Side-chain swaps in a minibinder against amidophosphoribosyltransferase

The target is amidophosphoribosyltransferase from Veillonellaceae, or possibly one domain of it: MTMLYPSLCPGCGSSLLWGETWCNACRRQWGMGRRIQRTSAIPHVDSVYCVASYRGPVGRGLRRLKYRRHLGNQKAWQELLDSFPFIDRLCVYSFVMPIPLVWQRQAERGFNQSEWLFRPWAKRQGICWLDGLQRIRKTQEQYGLKRKARQENLKSAFAMKGSFTKAIYGKKIILVDDIYTTGATMEACASVLKKHGASTVTGLVVASNAP

The starting design is a helical minibinder of 94 residues: MSLTKEEYNKIFDQFEKNFIELVKPYLSEEDAKEKFNELTNADDLDEQLEILEKYFKERFGFTDDEVDELIFQYEQLVEIFLLAILQALRAKEQ

Modelled complex:
Amino acid sequence: MTMLYPSLCPGCGSSLLWGETWCNACRRQWGMGRRIQRTSAIPHVDSVYCVASYRGPVGRGLRRLKYRRHLGNQKAWQELLDSFPFIDRLCVYSFVMPIPLVWQRQAERGFNQSEWLFRPWAKRQGICWLDGLQRIRKTQEQYGLKRKARQENLKSAFAMKGSFTKAIYGKKIILVDDIYTTGATMEACASVLKKHGASTVTGLVVASNAP
Amino acid sequence: MSLTKEEYNKIFDQFEKNFIELVKPYLSEEDAKEKFNELTNADDLDEQLEILEKYFKERFGFTDDEVDELIFQYEQLVEIFLLAILQALRAKEQ
């Protein structure tokens, strides 16, 4: 026995038995991976998949990862991602691309939970990882979160990094994120990718409650 | 290719209404409007999250898990607002 400290369940924080990654109670509450119902509200996103249900322990674990940096059990998250049942639909895609963090600040630079979750997964699936999008800092103030925002200049909050614009032409892209709700951020990113000639943009997220 | 002030304000008013509903168990409508104004006048979204965490922990004794759920729900309201802006802009292009 080489273990000095037991692993903790990402969902509930309980100490795990030897060899476990999630406690059985939380594992039973993962839910099934599925395709999310298409909506006309996000027309540049061709399809969206989630690996798990946001309700219960997966959502709680994702919030702890995102807001509290609880990084101690990456293997458990990789096991969850490997349970995704539709990899055969996605393995033909050219790139896995993270949605940039909306909340990222200079002081928190260097950590993107979507990269931490999905980059190892992309490697195991043999799909190229491409961090090809950036959030435009100047457009944060123009993003319209203030009542007195300038209405005449509501532009996209995202842009292609210049070095990658030709690389995505005609390509099928998987946009990845931790959680899907309405798809507004995903749609904004997909619109940019389609503007630069991407042929297909599919979302893949760890969790959602969307039907 | 821009929204009028009236179009924008209508969407922004709905964002405020959604926030009032989110915090309704804890704040009166008047207090919710005041907090919403503070949040939307912050310099960026990270500052908004700090305001929420501090206020709800200090005022109502929220745990980390409770405040993180609240913050996630607020982020969801921001996303709903942004989608409404994008849809309105798209409608004007047609």
């Amino acid at each position: 026995m080489t273990m000095l400290y037991p692993s903790l369940c990402p969902g509930c924080g309980s100490s795990l038995l030897w060899g476990e990654t999630w406690c059985n109670a939380c594992r039973r509450q993962w839910g099934m991976g599925r395709r999310i119902q298409r909506t006309s509200a996000i027309p540049h996103v061709d399809s969206v998949y989630c690996v798990a249900s946001y309700r219960g322990p997966v959502g709680r674990g994702l919030r702890r990862l995102k807001y509290r940096r609880h990084l101690g059990n990456q293997k458990a998250w990789q096991e969850l991602l490997d349970s995704f049942p539709f990899i055969d639909r996605l393995c033909v895609y050219s790139f896995v691309m993270p949605i940039p963090l909306v909340w990222q600040r200079q002081a928190e630079r260097g950590f993107n939970q979507s990269e931490w979750l999905f980059r190892p997964w992309a490697k195991r699936q043999g799909i190229c990882w491409l961090d090809g999008l950036q959030r435009i800092r100047k457009t944060q103030e123009q993003y319209g979160l203030k009542r007195k925002a300038r209405q005449e200049n509501l532009k996209s909050a995202f842009a292609m990094k210049g070095s990658f614009t030709k690389a995505i032409y005609g390509k099928k892209i998987i946009l990845v994120d931790d959680i899907y709700t309405t798809g507004a951020t995903m749609e904004a990113c997909a619109s940019v990718l389609k503007k630069h000639g991407a042929s297909t943009v599919t979302g893949l997220v760890v969790a959602s409650n969307a039907p | 290719m821009s929204l009028t002030k009236e179009e924008y304000n209508k969407i922004f008013d709905q964002f405020e209404k959604n926030f009032i509903e989110l915090v309704k168990p804890y704040l009166s409508e008047e207090d919710a409007k005041e907090k919403f104004n503070e949040l939307t006048n912050a310099d960026d979204l990270d500052e908004q999250l700090e305001i929420l965490e501090k206020y709800f922990k200090e005022r109502f004794g929220f745990t980390d898990d409770e405040v993180d759920e609240l913050i996630f729900q607020y982020e969801q309201l921001v996303e709903i607002f942004l989608l409404a802006i994008l849809q309105a802009l798209r409608a004007k292009e047609q």

Every structure and outcome described here is computed rather than measured.

The site includes a basic stretch of the target from R60 to R69, a nearby W103, a segment from Y143 to K155, and a threonine-rich region from T181 to T185. Helix 4 of the binder supplies most of the contacts, running from the basic stretch past the threonines to target P43. Binder helix 1 lies against target L145 to R147, and helix 3 meets target W103. Each variant is made from the current lead, initially the starting design, and compared with it.

Q48K, in helix 3, is predicted to bind the target better than the starting design. The glutamine has no steady partner, whereas the lysine rests against target W103, plausibly because its long, positively charged side chain suits an aromatic ring. Other contacts also rearrange, including a new salt bridge from binder D43 to target K146. This variant becomes the current lead.

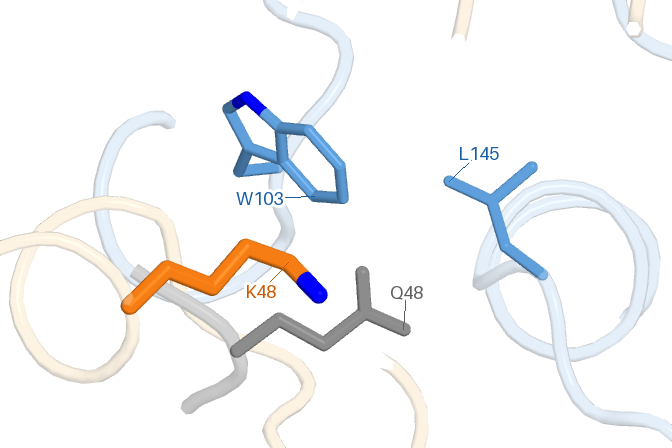
Q48K beside target W103 and L145, with the old side chain in gray, the new one in orange and target residues in blue. Only one of the repeated predictions is pictured each time, with dashes for its possible hydrogen bonds; a bond that most other predictions lack is treated as absent in the text.

With I80V installed in helix 4, the design is expected to be an equivalent binder. Both side chains only graze target T182, so the missing methyl group seems to matter little. I80 stays.

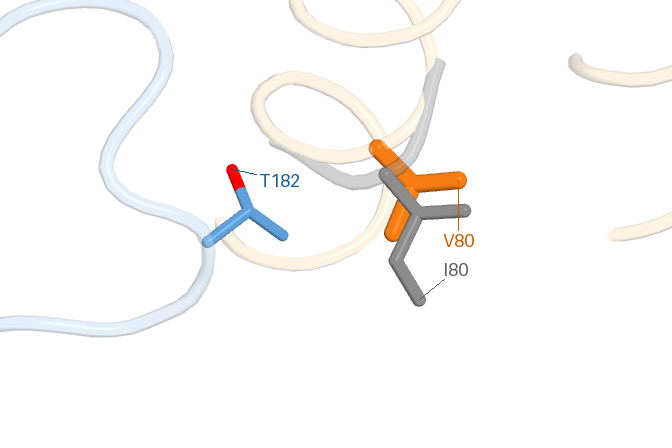
I80V beside target T182.

The calculations indicate that E79Y, in helix 4, strongly disfavors complex formation. The glutamate hydrogen-bonds to target T182, T185 and the backbone of A184. Tyrosine gives up this network and lies against target V102 instead. A bulky ring probably cannot replace a carboxylate among these polar groups, and the swap is dropped.

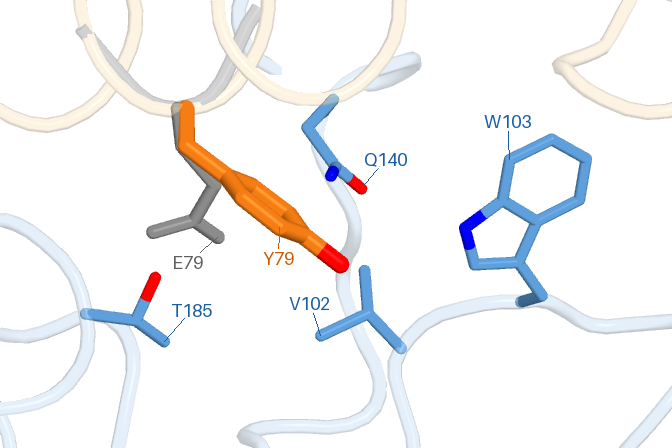
E79Y, with the old binder laid onto the new pose, near target V102, W103, Q140 and T185.

If the binder takes on E79Q, its engagement with the target is predicted to be impaired. Glutamine is close to glutamate in shape, yet the network gives way to a hydrogen bond with the backbone of target T185. Together with the tyrosine result, this suggests that the carboxylate itself matters. E79 is retained.

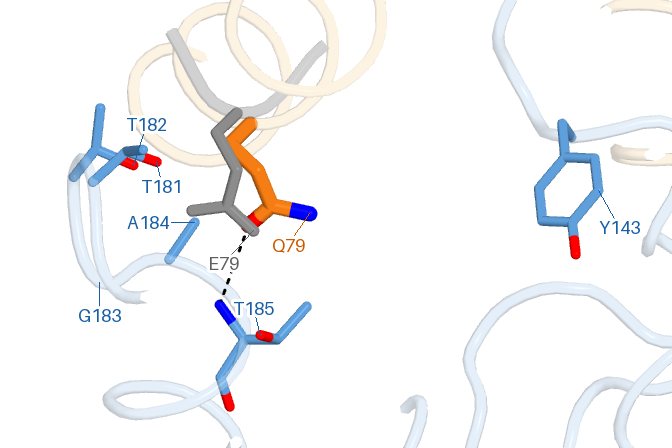
E79Q among target Y143 and T181 to T185.

According to the prediction, I71V in helix 4 binds about as well as the current lead. The smaller valine still contacts target Y67, apparently an adequate substitute, and the lead is unchanged.

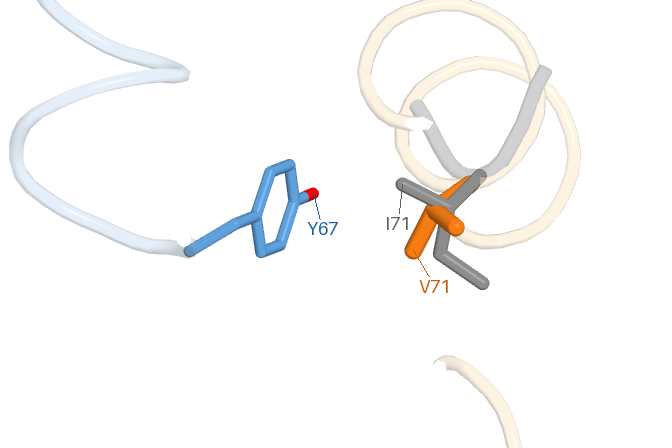
I71V beside target Y67.

With L83K in helix 4, the modelled design is a far inferior binder. Leucine nestles against target A41, T182 and A184, while lysine only brushes A41 and T182, and binder L86 also loses touch with target A184. This patch of small side chains seems to prefer a nonpolar partner to a charged one. L83 stays.

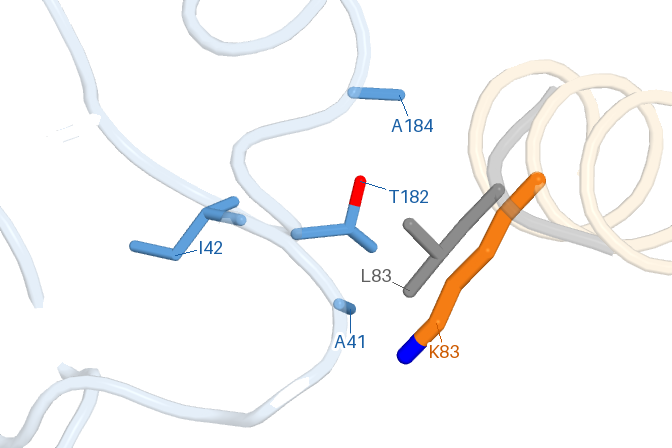
L83K near target A41, I42, T182 and A184.

L89N, late in helix 4, is computed to be neutral toward complex formation. Leucine leans on target N153, and asparagine hardly reaches target L154. The leucine contact appears dispensable, but the swap brings no gain and is set aside.

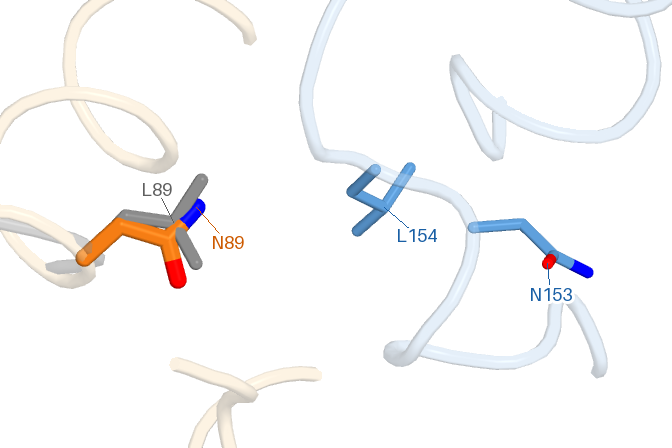
L89N near target N153 and L154.

If the binder takes on D64H, early in helix 4, engagement is expected to be preserved. Histidine replaces a salt bridge to target R68 with a hydrogen bond to the same residue, which may be compensation enough. The lead keeps D64.

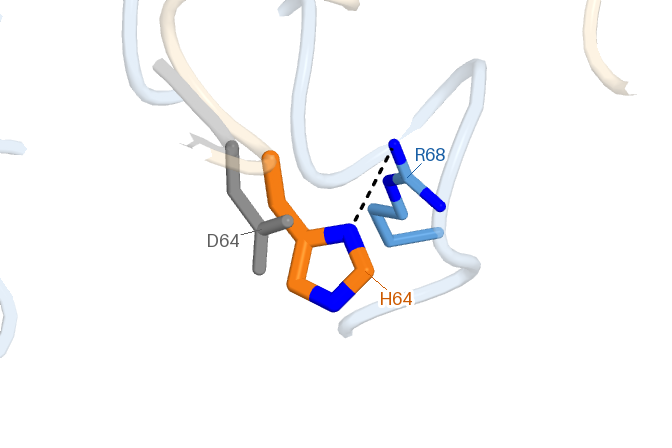
D64H beside target R68.

The L49F variant, altered in helix 3, is predicted to bind much like the current lead. Leucine only skims target Y67 in the lead, and phenylalanine finds no lasting partner. The extra bulk is not carried forward.

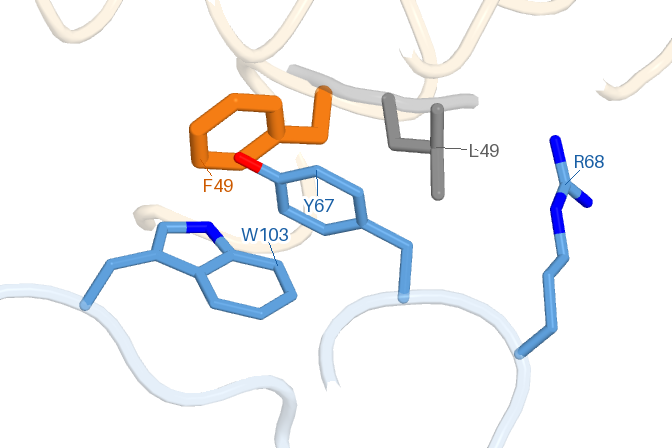
L49F near target Y67, R68 and W103.

With Y8D in helix 1, the design is expected to be an inferior binder. Tyrosine hydrogen-bonds to the backbone of target K146. Aspartate instead forms a salt bridge with target R150 and a hydrogen bond with Q151, but the pose shifts, and binder F12 and D13 lose their hold on target R147. The new pairings probably do not repay that disruption, so Y8 stays.

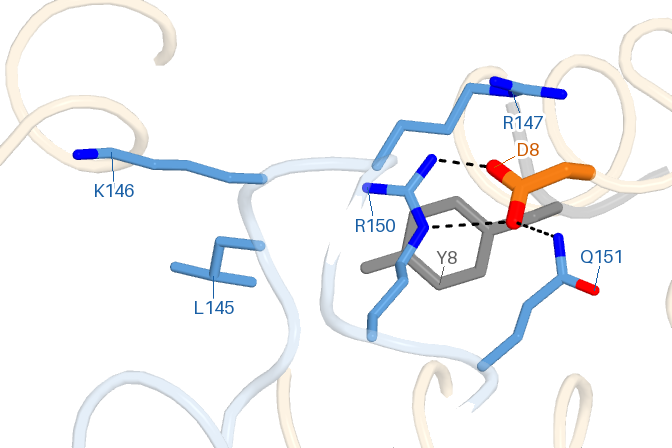
Y8D near target L145, K146, R147, R150 and Q151.

The calculations indicate that D46Y, in helix 3, disfavors complex formation. A salt bridge to target R109 is exchanged for packing against target R105. Among these arginines, negative charge seems more useful than aromatic surface, and D46 is kept.

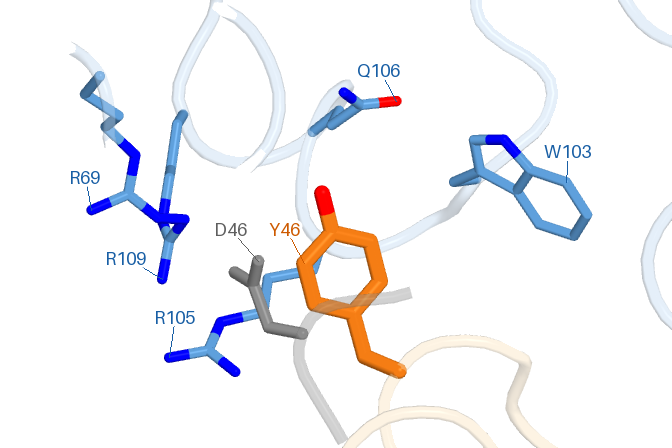
D46Y near target R69, W103, R105, Q106 and R109.

If helix 4 takes on E75R, predicted engagement is impaired. Glutamate pairs with target K66 and hydrogen-bonds to target Y67. Arginine finds a salt bridge with target D178 but brings positive charge close to K66. Repulsion and the lost bonds are likely causes, although contacts elsewhere change too. The swap is discarded.

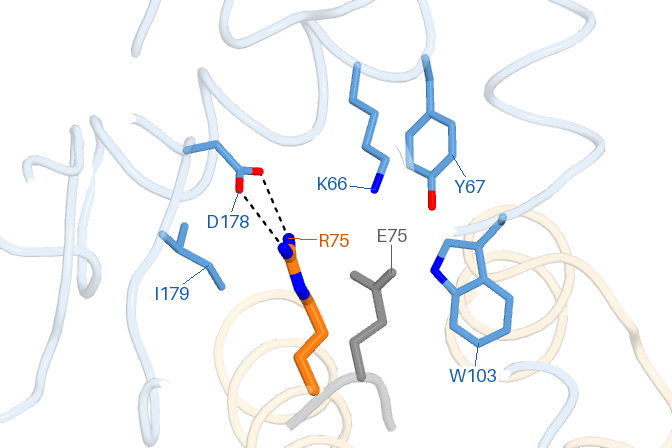
E75R among target K66, Y67, W103, D178 and I179.

According to the prediction, F12Y in helix 1 leaves binding about the same. Either ring lies along target L145, K146 and R147, and tyrosine adds hydrogen bonds to the backbone there. These may merely replace bonds to water. The lead retains F12.

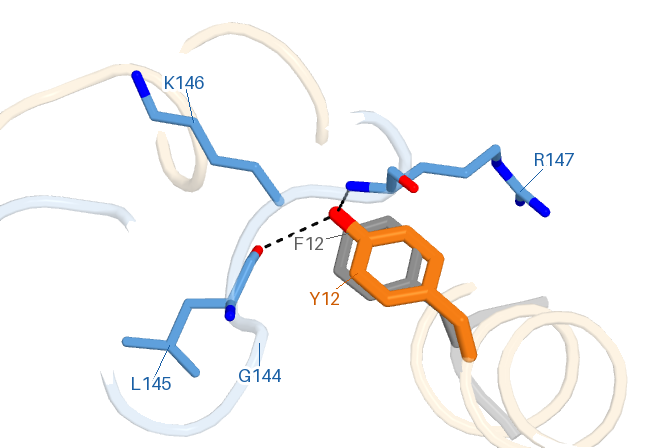
F12Y beside target G144 to R147.

With L82F installed in helix 4, the design is computed to be a poorer binder. Leucine sits against target Y143, whereas phenylalanine makes only glancing contact with target T139. Binder E79 and L83 also lose some of their contacts, suggesting that the larger ring unsettles its neighbors. L82 stays.

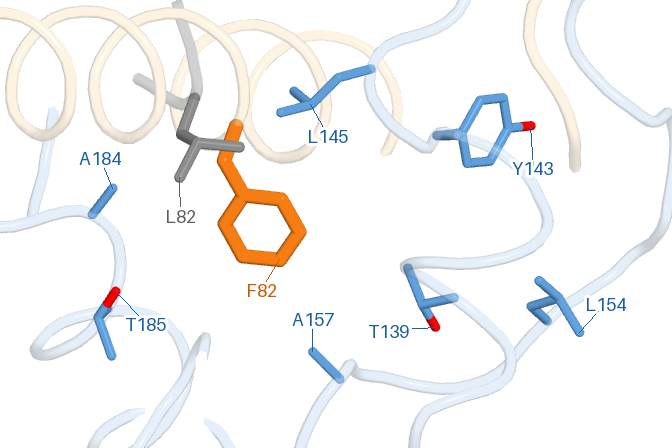
L82F near target T139, Y143, L145, L154 and A184.

In the calculations, V67I in helix 4 is neutral toward complex formation. Both residues remain at the fringe of target R68, so the added methyl group has little to act on. The lead is unchanged.

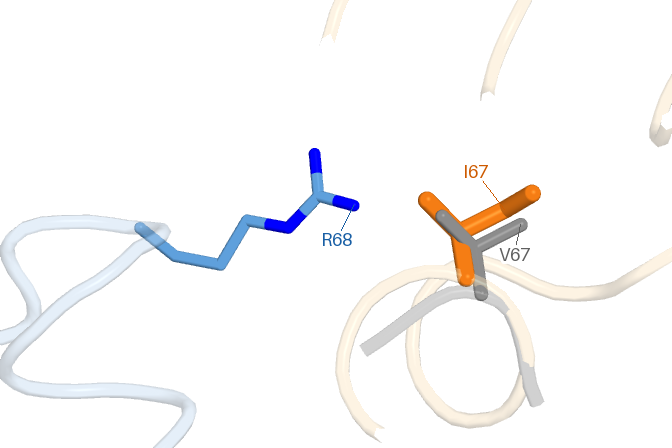
V67I beside target R68.

If the binder takes on I71M, its engagement is expected to be enhanced. Methionine contacts target Y67, as isoleucine and valine do, and binder D65 now touches target R60. A longer, flexible, sulfur-containing side chain may fit the ring better than either branched one, though the contacts alone do not explain the gain. The current lead becomes Q48K+I71M.

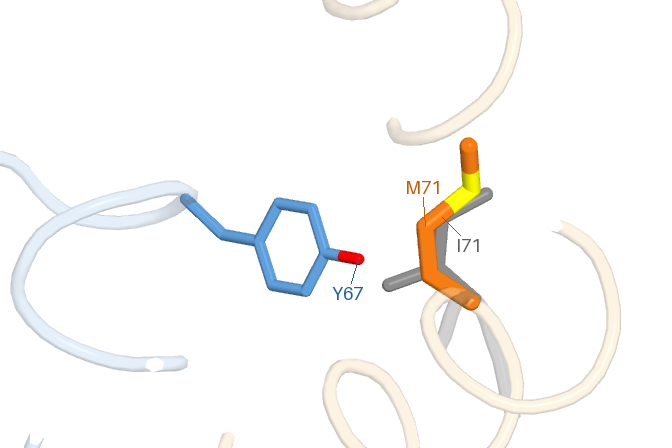
I71M beside target Y67.

The R90Y variant, altered near the end of helix 4, is predicted to bind better than the current lead. Arginine touches target P43 and hydrogen-bonds to the backbone of target A41. Tyrosine gives up that bond but lies against target P43, K155 and E187, and hydrogen-bonds to E187. A broad ring with a polar tip seems well matched to this mixed surface. The current lead becomes Q48K+I71M+R90Y.

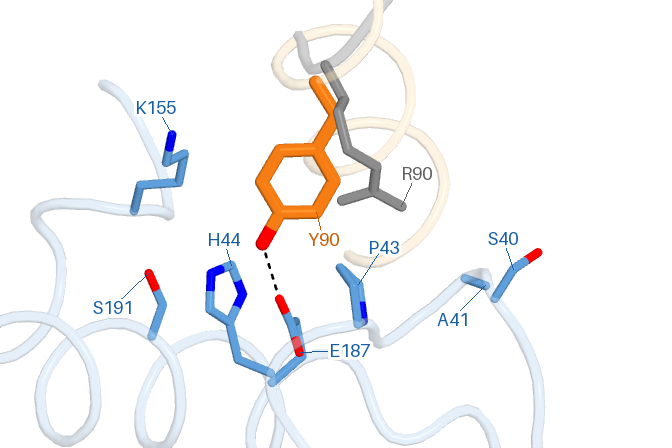
R90Y among target A41, P43, H44, K155, E187 and S191.

With E53D in helix 3, the modelled design is an equivalent binder. The shorter acid still forms the salt bridge to target R68, so either length appears to serve. E53 stays.

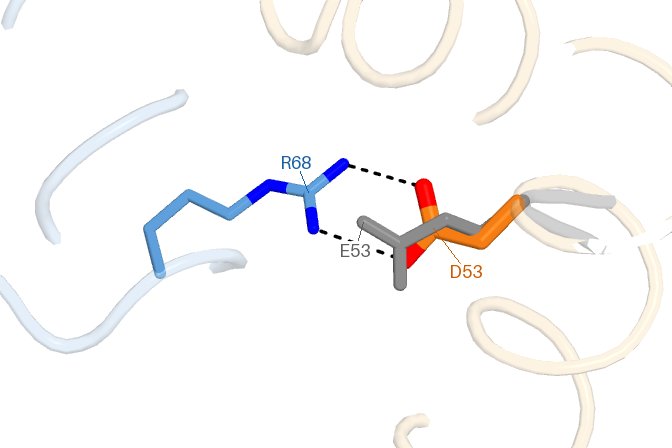
E53D beside target R68.

The best design overall is Q48K+I71M+R90Y, which has a confidently modelled interface and is predicted to bind far better than the start. Its sequence is: MSLTKEEYNKIFDQFEKNFIELVKPYLSEEDAKEKFNELTNADDLDEKLEILEKYFKERFGFTDDEVDELMFQYEQLVEIFLLAILQALYAKEQ

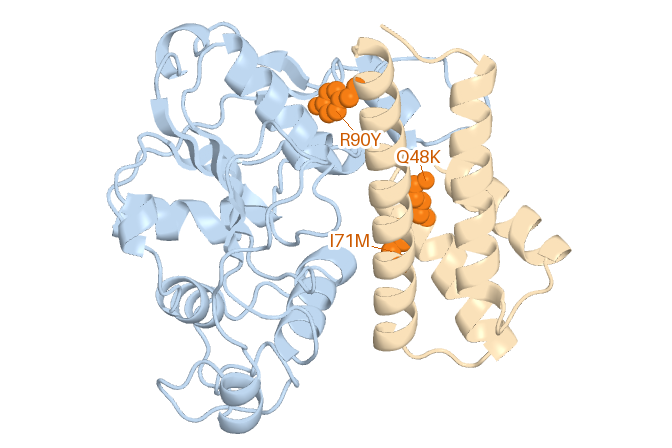
The final complex, with the target in pale blue, the binder in pale orange and the side chains from Q48K+I71M+R90Y as orange spheres.

For this target, the predictions favor an interface carried by binder helix 4. It calls for glutamate at position 79 against the target's threonine-rich region, glutamate at 75 against target K66 and Y67, and leucines at 82 and 83. Methionine at 71 beside target Y67 and tyrosine at 90 among target P43, K155 and E187 improve predicted binding. On the other binder helices, the favored residues are tyrosine at 8 by the target's K146 backbone, aspartate at 46 facing its arginines, and lysine at 48 against its W103.

The predictions argue against removing the acid at binder position 46 or 79, placing positive charge at 75 or 83, enlarging 82 to phenylalanine, or trading the ring at 8 for aspartate. The heaviest computed penalties come from E79Y and L83K. Binder positions 12, 49, 53, 64, 67, 80 and 89 tolerate the one swap tried at each. A new hydrogen bond or salt bridge does not by itself improve predicted binding, and should be weighed against the contacts it displaces.